# Substitutions in a nanobody against a DUF6876 protein

The surface covered by this binder combined a loop near the start of the target's chain, a patch of beta strands and the chain's C-terminal end. It offered a mix of hydrophobic side chains, polar groups and exposed backbone. The target was a DUF6876 domain-containing protein from Betaproteobacteria, and the binder was a 116-residue nanobody.

Target sequence: MTNKASLEIESALRQFTGTEHYYRTNGNLVVTDGVKFLADEAKCYWLLDLYASHLIGVHGEQESFTVLKLTRVGAGAKVVIEDGNGNQLAQQHIEYTDFPLASVTLYGVWDGSMWIVMLTSEY

Starting nanobody: QLQLVESGGGLVQAGGSMRLSCAASGSISVFWMGWHRQAPGKQRELVAAIRGEIINYDDSVKGRFTISRDNTKNTVYLQMNSLKVEDTAVYYCARSVTRSFPPAYWGQGTQVTVSS

Structure prediction before any mutation:
């Protein structure tokens, strides 16, 4: 099934090449314009909460760059969180989701006080 | 809290060269580090930015200015050659997590004055 909404989201995501604002989330993350757009349009604030929950155990002064990769698998998804060198920090399987994109990659960067989550195109 | 301290500004004759330094009190390695400038009566503008091996320059300084960094010293440099009177400004160091600004952290600035 071709999802017109997902194609529109993917097209719009490519337009985010930096950010003008930072937005606080309920999960103690700060997000960029592109991530806020993604969270709103894909209804994926749960993904930001998931990222936040795994980042609690990461000491940002020691591990200041992380990568979240979501890949749809059947009716669900696999989420992997890595450091900047490709080492896995966490993994979570999601049994069911209506997340509209086949995959997404986010970066999380520790700024000295908070995790900032952004699209790869905004980094 | 992260501190950024610029140094190296001053008075220079047109055609001359000057090197600015920005010392950070913390790591710069995964961040965009940038130089901005603000001439009197003008808005602050990006001059050059660096993240890892990726470097961007404003068109007005390409070929004349070179940004570089030393991660072991947490220091960013701006080598300015072939200076013009139009380069006169306060130069600010900044650190950002994203490709674009506004940066979250700014230095206090260093004056560069180019005389004819």
């Amino acid at each position: 099934m071709t999802n017109k909404a997902s194609l529109e989201i993917e097209s719009a995501l490519r337009q985010f090449t930096g950010t003008e604002h930072y937005y606080r989330t309920n999960g103690n993350l700060v997000v960029t314009d592109g991530v806020k757009f993604l969270a709103d349009e894909a209804k994926c604030y749960w993904l930001l909460d998931l990222y936040a929950s795994h980042l609690i155990g990461v000491h940002g002064e020691q591990e200041s760059f992380t990568v979240l990769k979501l890949t749809r698998v059947g009716a669900g998804a696999k989420v992997v969180i890595e450091d900047g060198n490709g080492n896995q920090l966490a993994q979570q399987h999601i049994e069911y989701t209506d997340f509209p994109l086949a995959s997404v990659t986010l970066y999380g960067v520790w700024d000295g006080s908070m995790w900032i989550v952004m699209l790869t195109s905004e980094y | 809290q992260l501190q950024l301290v610029e140094s190296g500004g001053g008075l220079v004759q047109a055609g001359g060269s000057m090197r600015l330094s920005c010392a950070a009190s913390g790591s710069i390695s995964v961040f965009w580090m940038g130089w901005h400038r603000q001439a009197p009566g003008k808005q602050r503008e990006l001059v050059a930015a660096i993240r890892g091996e990726i470097i961007n320059y404003d068109d007005s300084v390409k070929g004349r200015f070179t940004i570089s960094r030393d991660n072991t010293k947490n220091t960013v440099y701006l080598q300015m050659n072939s200076l013009k009177v139009e380069d006169t400004a306060v130069y600010y160091c900044a650190r950002s997590v994203t490709r674009s600004f506004p940066p979250a952290y700014w230095g206090q600035g260093t004056q560069v004055t180019v005389s004819s």

All structures and binding effects here were predicted from modelled interfaces, not measured. Residues are numbered sequentially along each chain, rather than by an antibody scheme.

All three of the nanobody's binding loops, CDR1, CDR2 and CDR3, touched the target at the outset. In each trial, a script made one or two substitutions in the best design so far, called the parent sequence.

Trial 1. The R99K change in CDR3 was predicted to be neutral for binding. Lysine kept arginine's positive charge and its contact with target Thr17. A backbone hydrogen bond to target Glu122 disappeared, while binder Arg51 gained one to target Tyr123, perhaps in compensation. Arg99 stayed.

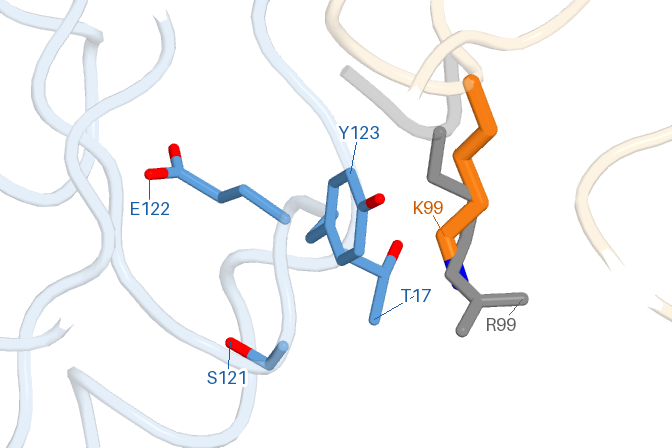
R99K beside target Thr17, Glu122 and Tyr123, with the old side chain gray, the new one orange and target residues blue. These views use one predicted model apiece and draw its polar contacts as dashes; the text counts only contacts that most of the models share.

Trial 2. In terms of predicted binding, W32Y with V97L made the nanobody far inferior to the parent sequence. Trp32 in CDR1 had rested against target Tyr123, and Val97 in CDR3 against target Tyr22, Val109, Ile116 and Met118. The variant could not be placed reliably on the target and was dropped, with neither substitution singled out.

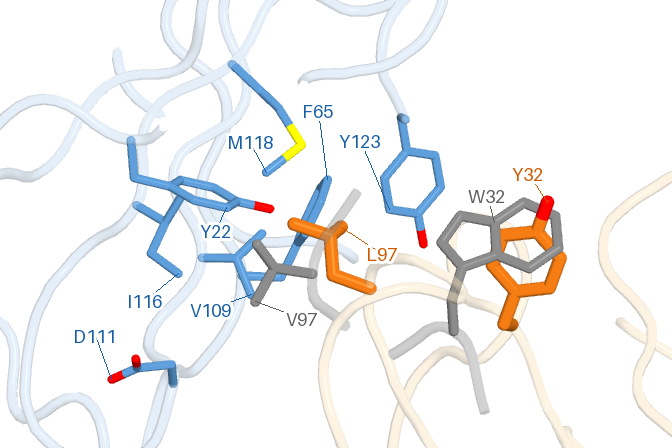
W32Y and V97L with target residues including Tyr22, Val109, Ile116, Met118 and Tyr123.

Trial 3. S100N in CDR3 was a likely improvement in the model. Like serine, asparagine lay against target Gly18 and hydrogen-bonded to the backbone of Thr19, so its own contacts did not explain the gain. Binder Arg51 picked up a bond to target Tyr123, but that had also happened with the neutral R99K. Asn100 was carried forward.

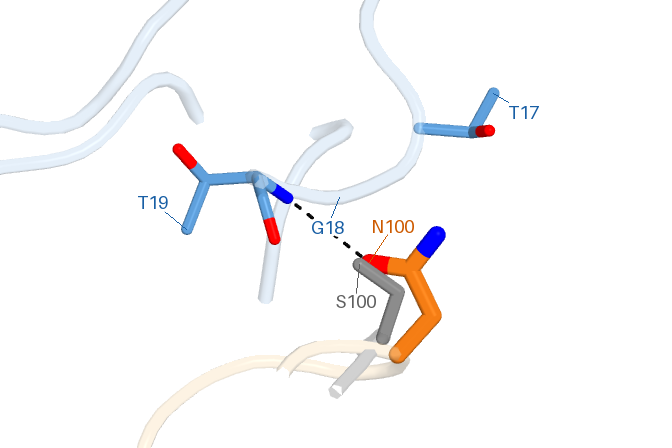
S100N next to target Thr17, Gly18 and Thr19.

Trial 4. V97L alone gave a binder expected to be far looser than the parent sequence. Valine had nestled among target Val109, Asp111, Ile116 and Met118, whereas leucine yielded no dependable complex. This mostly hydrophobic site may have lacked room for a longer side chain, which could also account for trial 2. Val97 remained.

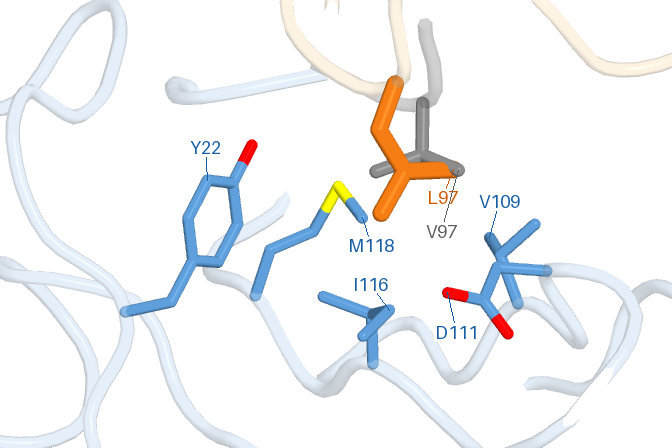
V97L among target Tyr22, Val109, Asp111, Ile116 and Met118.

Trial 5. F101N in CDR3 was a predicted loss for binding. The phenylalanine ring had spanned target Thr19 through Tyr22. Asparagine only touched Thr19 and hydrogen-bonded to Tyr22, and binder Asn100 traded its contacts with target Gly18 and Thr19 for a bond to Thr17. Thinner coverage of this loop probably outweighed the new bonds, and Phe101 was retained.

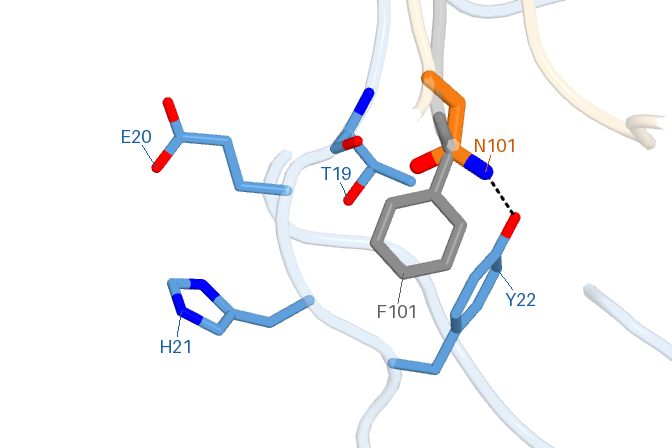
F101N alongside target Thr19, Glu20, His21 and Tyr22.

Trial 6. Following N100K, the modelled complex showed severely impaired binding. Asparagine had fitted against target Gly18 and the Thr19 backbone, but with lysine the nanobody's position became uncertain. A long, charged side chain plausibly suited such a close approach poorly. The substitution was discarded.

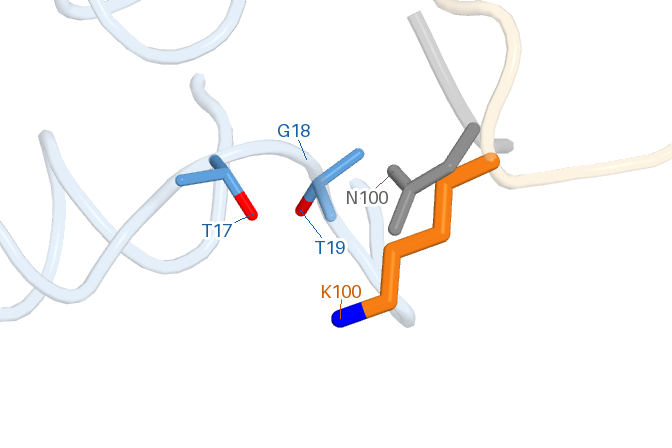
N100K near target Thr17, Gly18 and Thr19.

Trial 7. The F31Y change in CDR1 was predicted to help binding. Phenylalanine had leaned on target Val109 and Trp110. Tyrosine kept the Val109 contact and formed a hydrogen bond to the Trp110 backbone, suggesting that its added hydroxyl had found a polar partner beside the hydrophobic patch. Tyr31 joined the parent sequence.

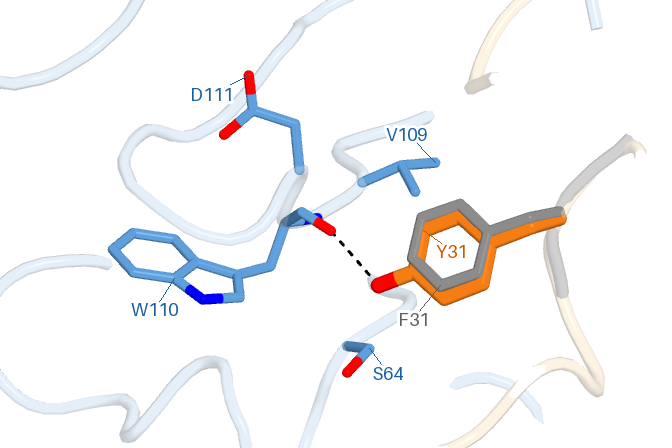
F31Y with target Ser64, Val109, Trp110 and Asp111.

Trial 8. For binding the target, Y31F with N100G was computed to be far inferior to the parent sequence. Phe31 still touched target Val109 but lost the bond to Trp110. Gly100, with no side chain, gave up the contact with target Gly18 and only grazed Thr19. Both losses may have mattered, and neither substitution was kept.

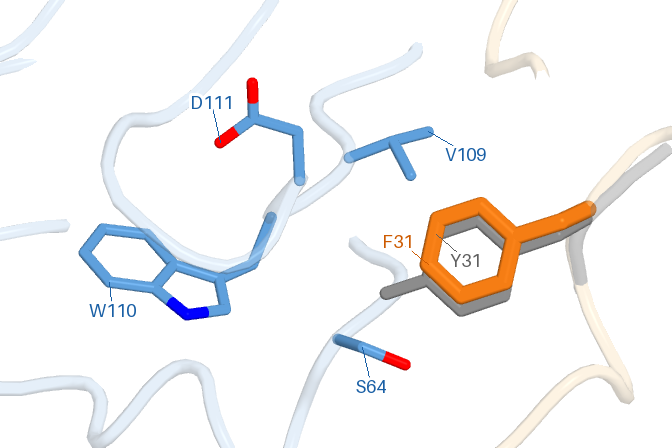
Y31F beside target Ser64, Val109, Trp110 and Asp111.

Trial 9. P102Y with P103L in CDR3 was a predicted improvement. Neither proline had made lasting contact with the target. Tyr102 now lay along target Thr19 through Tyr22 and hydrogen-bonded to the Glu20 backbone, taking over some contacts from binder Phe101, while Leu103 met target Tyr22. Both were carried forward, though the credit could not be divided.

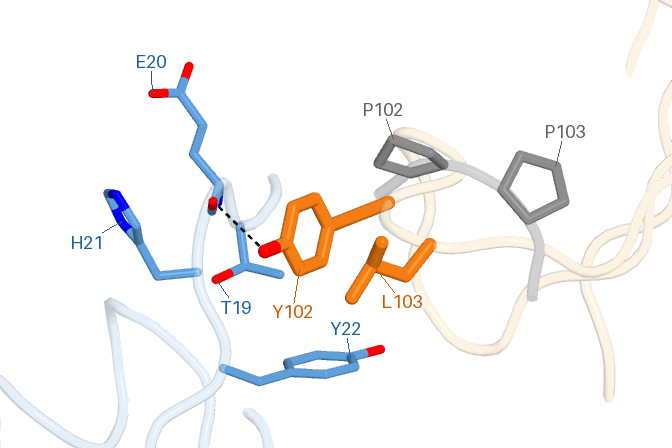
P102Y and P103L alongside target Thr19, Glu20, His21 and Tyr22.

Trial 10. Y102T gave a binder expected to be on par with the parent sequence. Threonine covered less of the target loop, but hydrogen-bonded to the Thr19 backbone and to Tyr22. Those bonds may have made up for the missing ring. Tyr102 stayed.

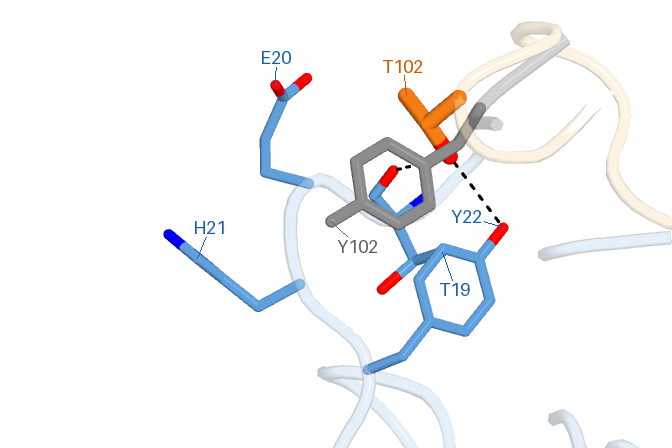
Y102T next to target Thr19, Glu20, His21 and Tyr22.

Trial 11. W32M was a large predicted loss for binding. Tryptophan had pressed against target Tyr123, while methionine found no stable partner, and binder Arg99 also lost its packing against target Glu122 and Tyr123. The broad, rigid ring seemed to support this end of the interface in a way a flexible chain could not. Trp32 was retained.

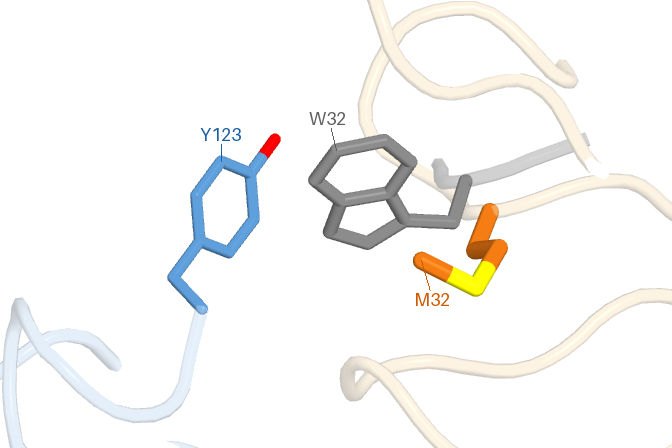
W32M beside target Tyr123.

Trial 12. Following Y31G, the modelled complex showed greatly impaired binding. The bond to target Trp110 vanished, and glycine's backbone bonded to target Tyr123 in place of binder Val30's. Binder Arg95 also lost its bond to target Asp111, so removing the ring apparently disturbed more than one loop. Tyr31 remained.

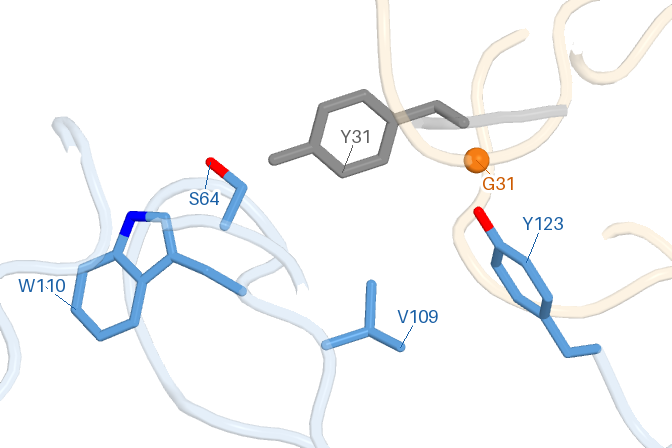
Y31G with target Ser64, Val109, Trp110 and Tyr123.

Trial 13. The V30F change in CDR1 was neutral for predicted binding. Phenylalanine preserved valine's contact with target Phe65 and its backbone bond to Tyr123, and also reached Gly84. The extra bulk brought no evident benefit, perhaps because the backbone did the main work here. Val30 stayed.

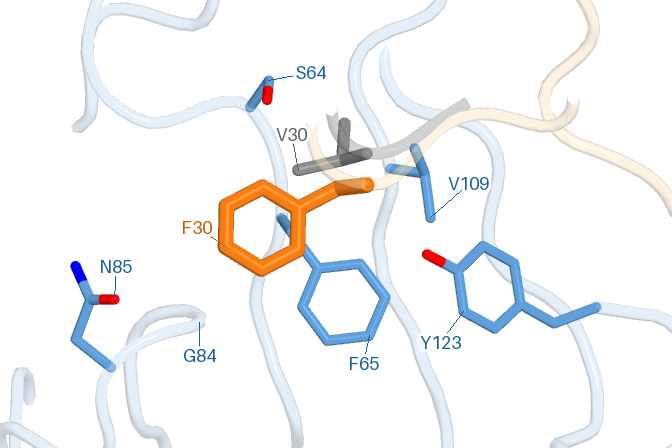
V30F near target residues including Phe65, Gly84 and Tyr123.

Trial 14. In terms of modelled binding, R51M with Y102H made the nanobody far inferior to the parent sequence. In CDR2, Met51 still touched target Tyr123 but lacked arginine's hydrogen bond to its backbone. His102 covered less of the target loop than tyrosine, touching Glu20 and bonding to Tyr22. Since threonine had been tolerated at 102, suspicion fell on R51M, though it was not tested alone. Both were dropped.

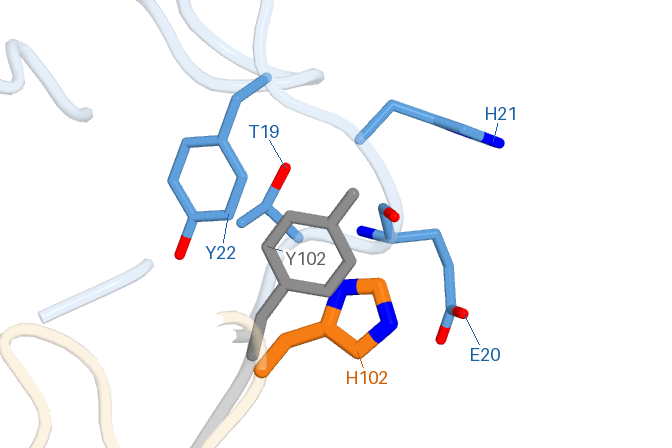
Y102H alongside target Thr19, Glu20, His21 and Tyr22.

Trial 15. R51T with N100H was predicted to be a major setback. Arg51 and Asn100 had hydrogen-bonded to the target backbone at Tyr123 and Thr19, respectively. No trustworthy arrangement emerged for the variant, so its contacts could not explain the result. The parent sequence stood.

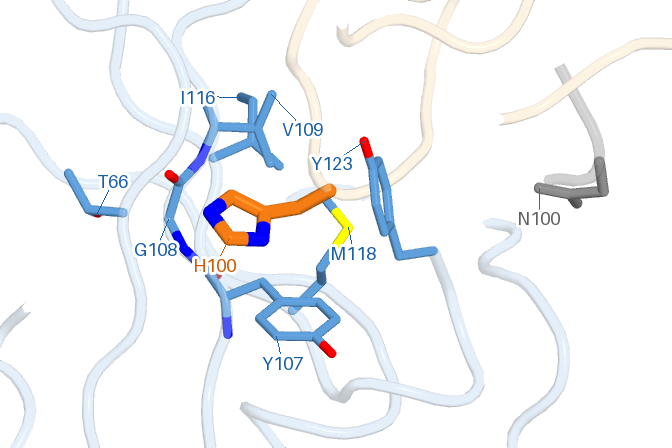
N100H, with the variant laid onto the earlier design's pose, shown with target residues including Tyr107, Val109, Met118 and Tyr123.

Trial 16. A104P in CDR3 gave a binder expected to be tighter than the parent sequence. Neither alanine nor proline touched the target consistently, so contacts offered no explanation. Proline restricts the backbone and may have steadied the loop in a useful shape. Pro104 was carried forward.

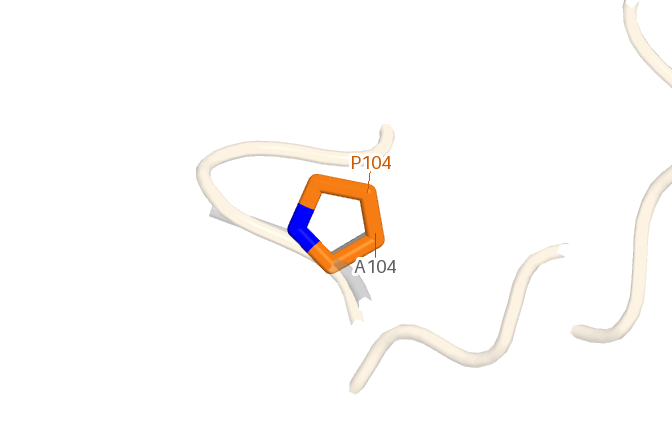
A104P, with no target residue close enough to be drawn.

Trial 17. N100H alone was a computed loss for binding. Histidine still lay against target Gly18 but lacked the bond to the Thr19 backbone that both serine and asparagine had made. That suggested a preference for a small hydrogen-bonding side chain, and Asn100 remained.

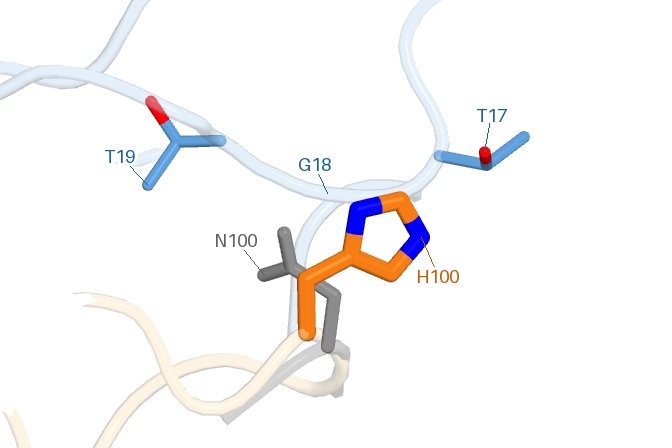
N100H next to target Thr17, Gly18 and Thr19.

Trial 18. Following R51W with Y102S, predicted binding was severely impaired. Arg51 had held target Tyr123 and Tyr102 had covered target Thr19 through Tyr22, but the variant had no convincing placement. A bulky ring may have been a poor stand-in for arginine, though serine could have contributed too. Neither was kept.

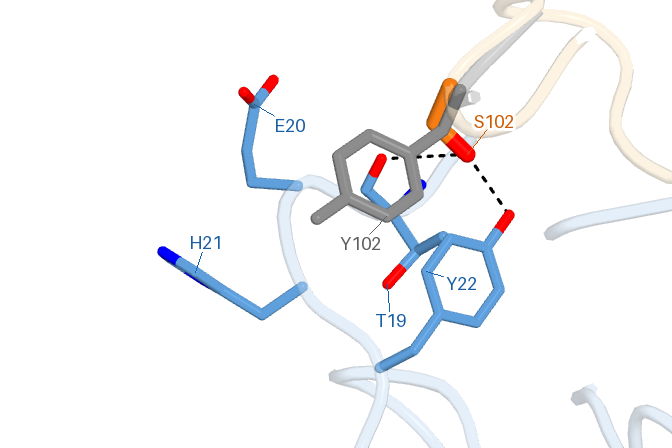
Y102S beside target Thr19, Glu20, His21 and Tyr22.

The best design came from trial 16 and carried F31Y, S100N, P102Y, P103L and A104P. It was predicted to bind far better than the starting nanobody, with a confidently modelled interface.

Final nanobody: QLQLVESGGGLVQAGGSMRLSCAASGSISVYWMGWHRQAPGKQRELVAAIRGEIINYDDSVKGRFTISRDNTKNTVYLQMNSLKVEDTAVYYCARSVTRNFYLPYWGQGTQVTVSS

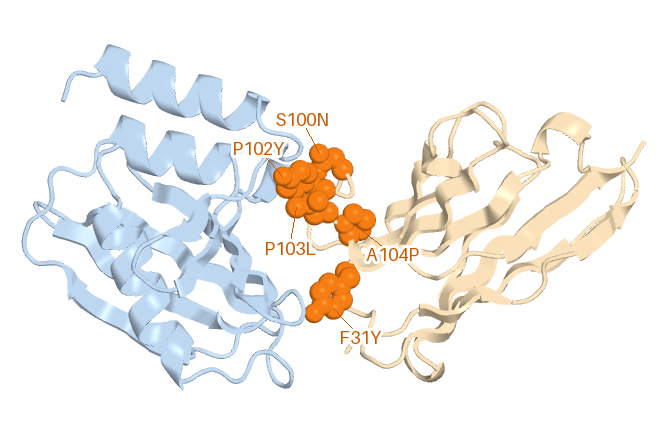
The whole final complex, with the target pale blue, the binder pale orange and side chains that differ from the start as orange spheres.

On the target's strands, the predictions favored a compact valine at binder position 97, against target Val109, Ile116 and Met118, and a tyrosine at 31 that reached the backbone of target Trp110. Around target Tyr123, they favored the large ring of binder Trp32 and probably the hydrogen bond from Arg51, which was only ever replaced alongside another residue. Binder Arg95 and Tyr105 bonded to the backbone of target Asp111 but went untested.

Along the target loop from Thr17 to Tyr22, the predictions favored a small polar side chain at binder position 100, with asparagine the best tried, followed by Phe101, the Tyr102 and Leu103 pair, and proline at 104. There was some latitude, as Phe30, Lys99 and Thr102 were each tolerated. The choices to avoid, on these predictions, were leucine at 97, lysine or histidine at 100, and stripping the aromatic rings from 31, 32 or, at least before Tyr102 arrived, 101.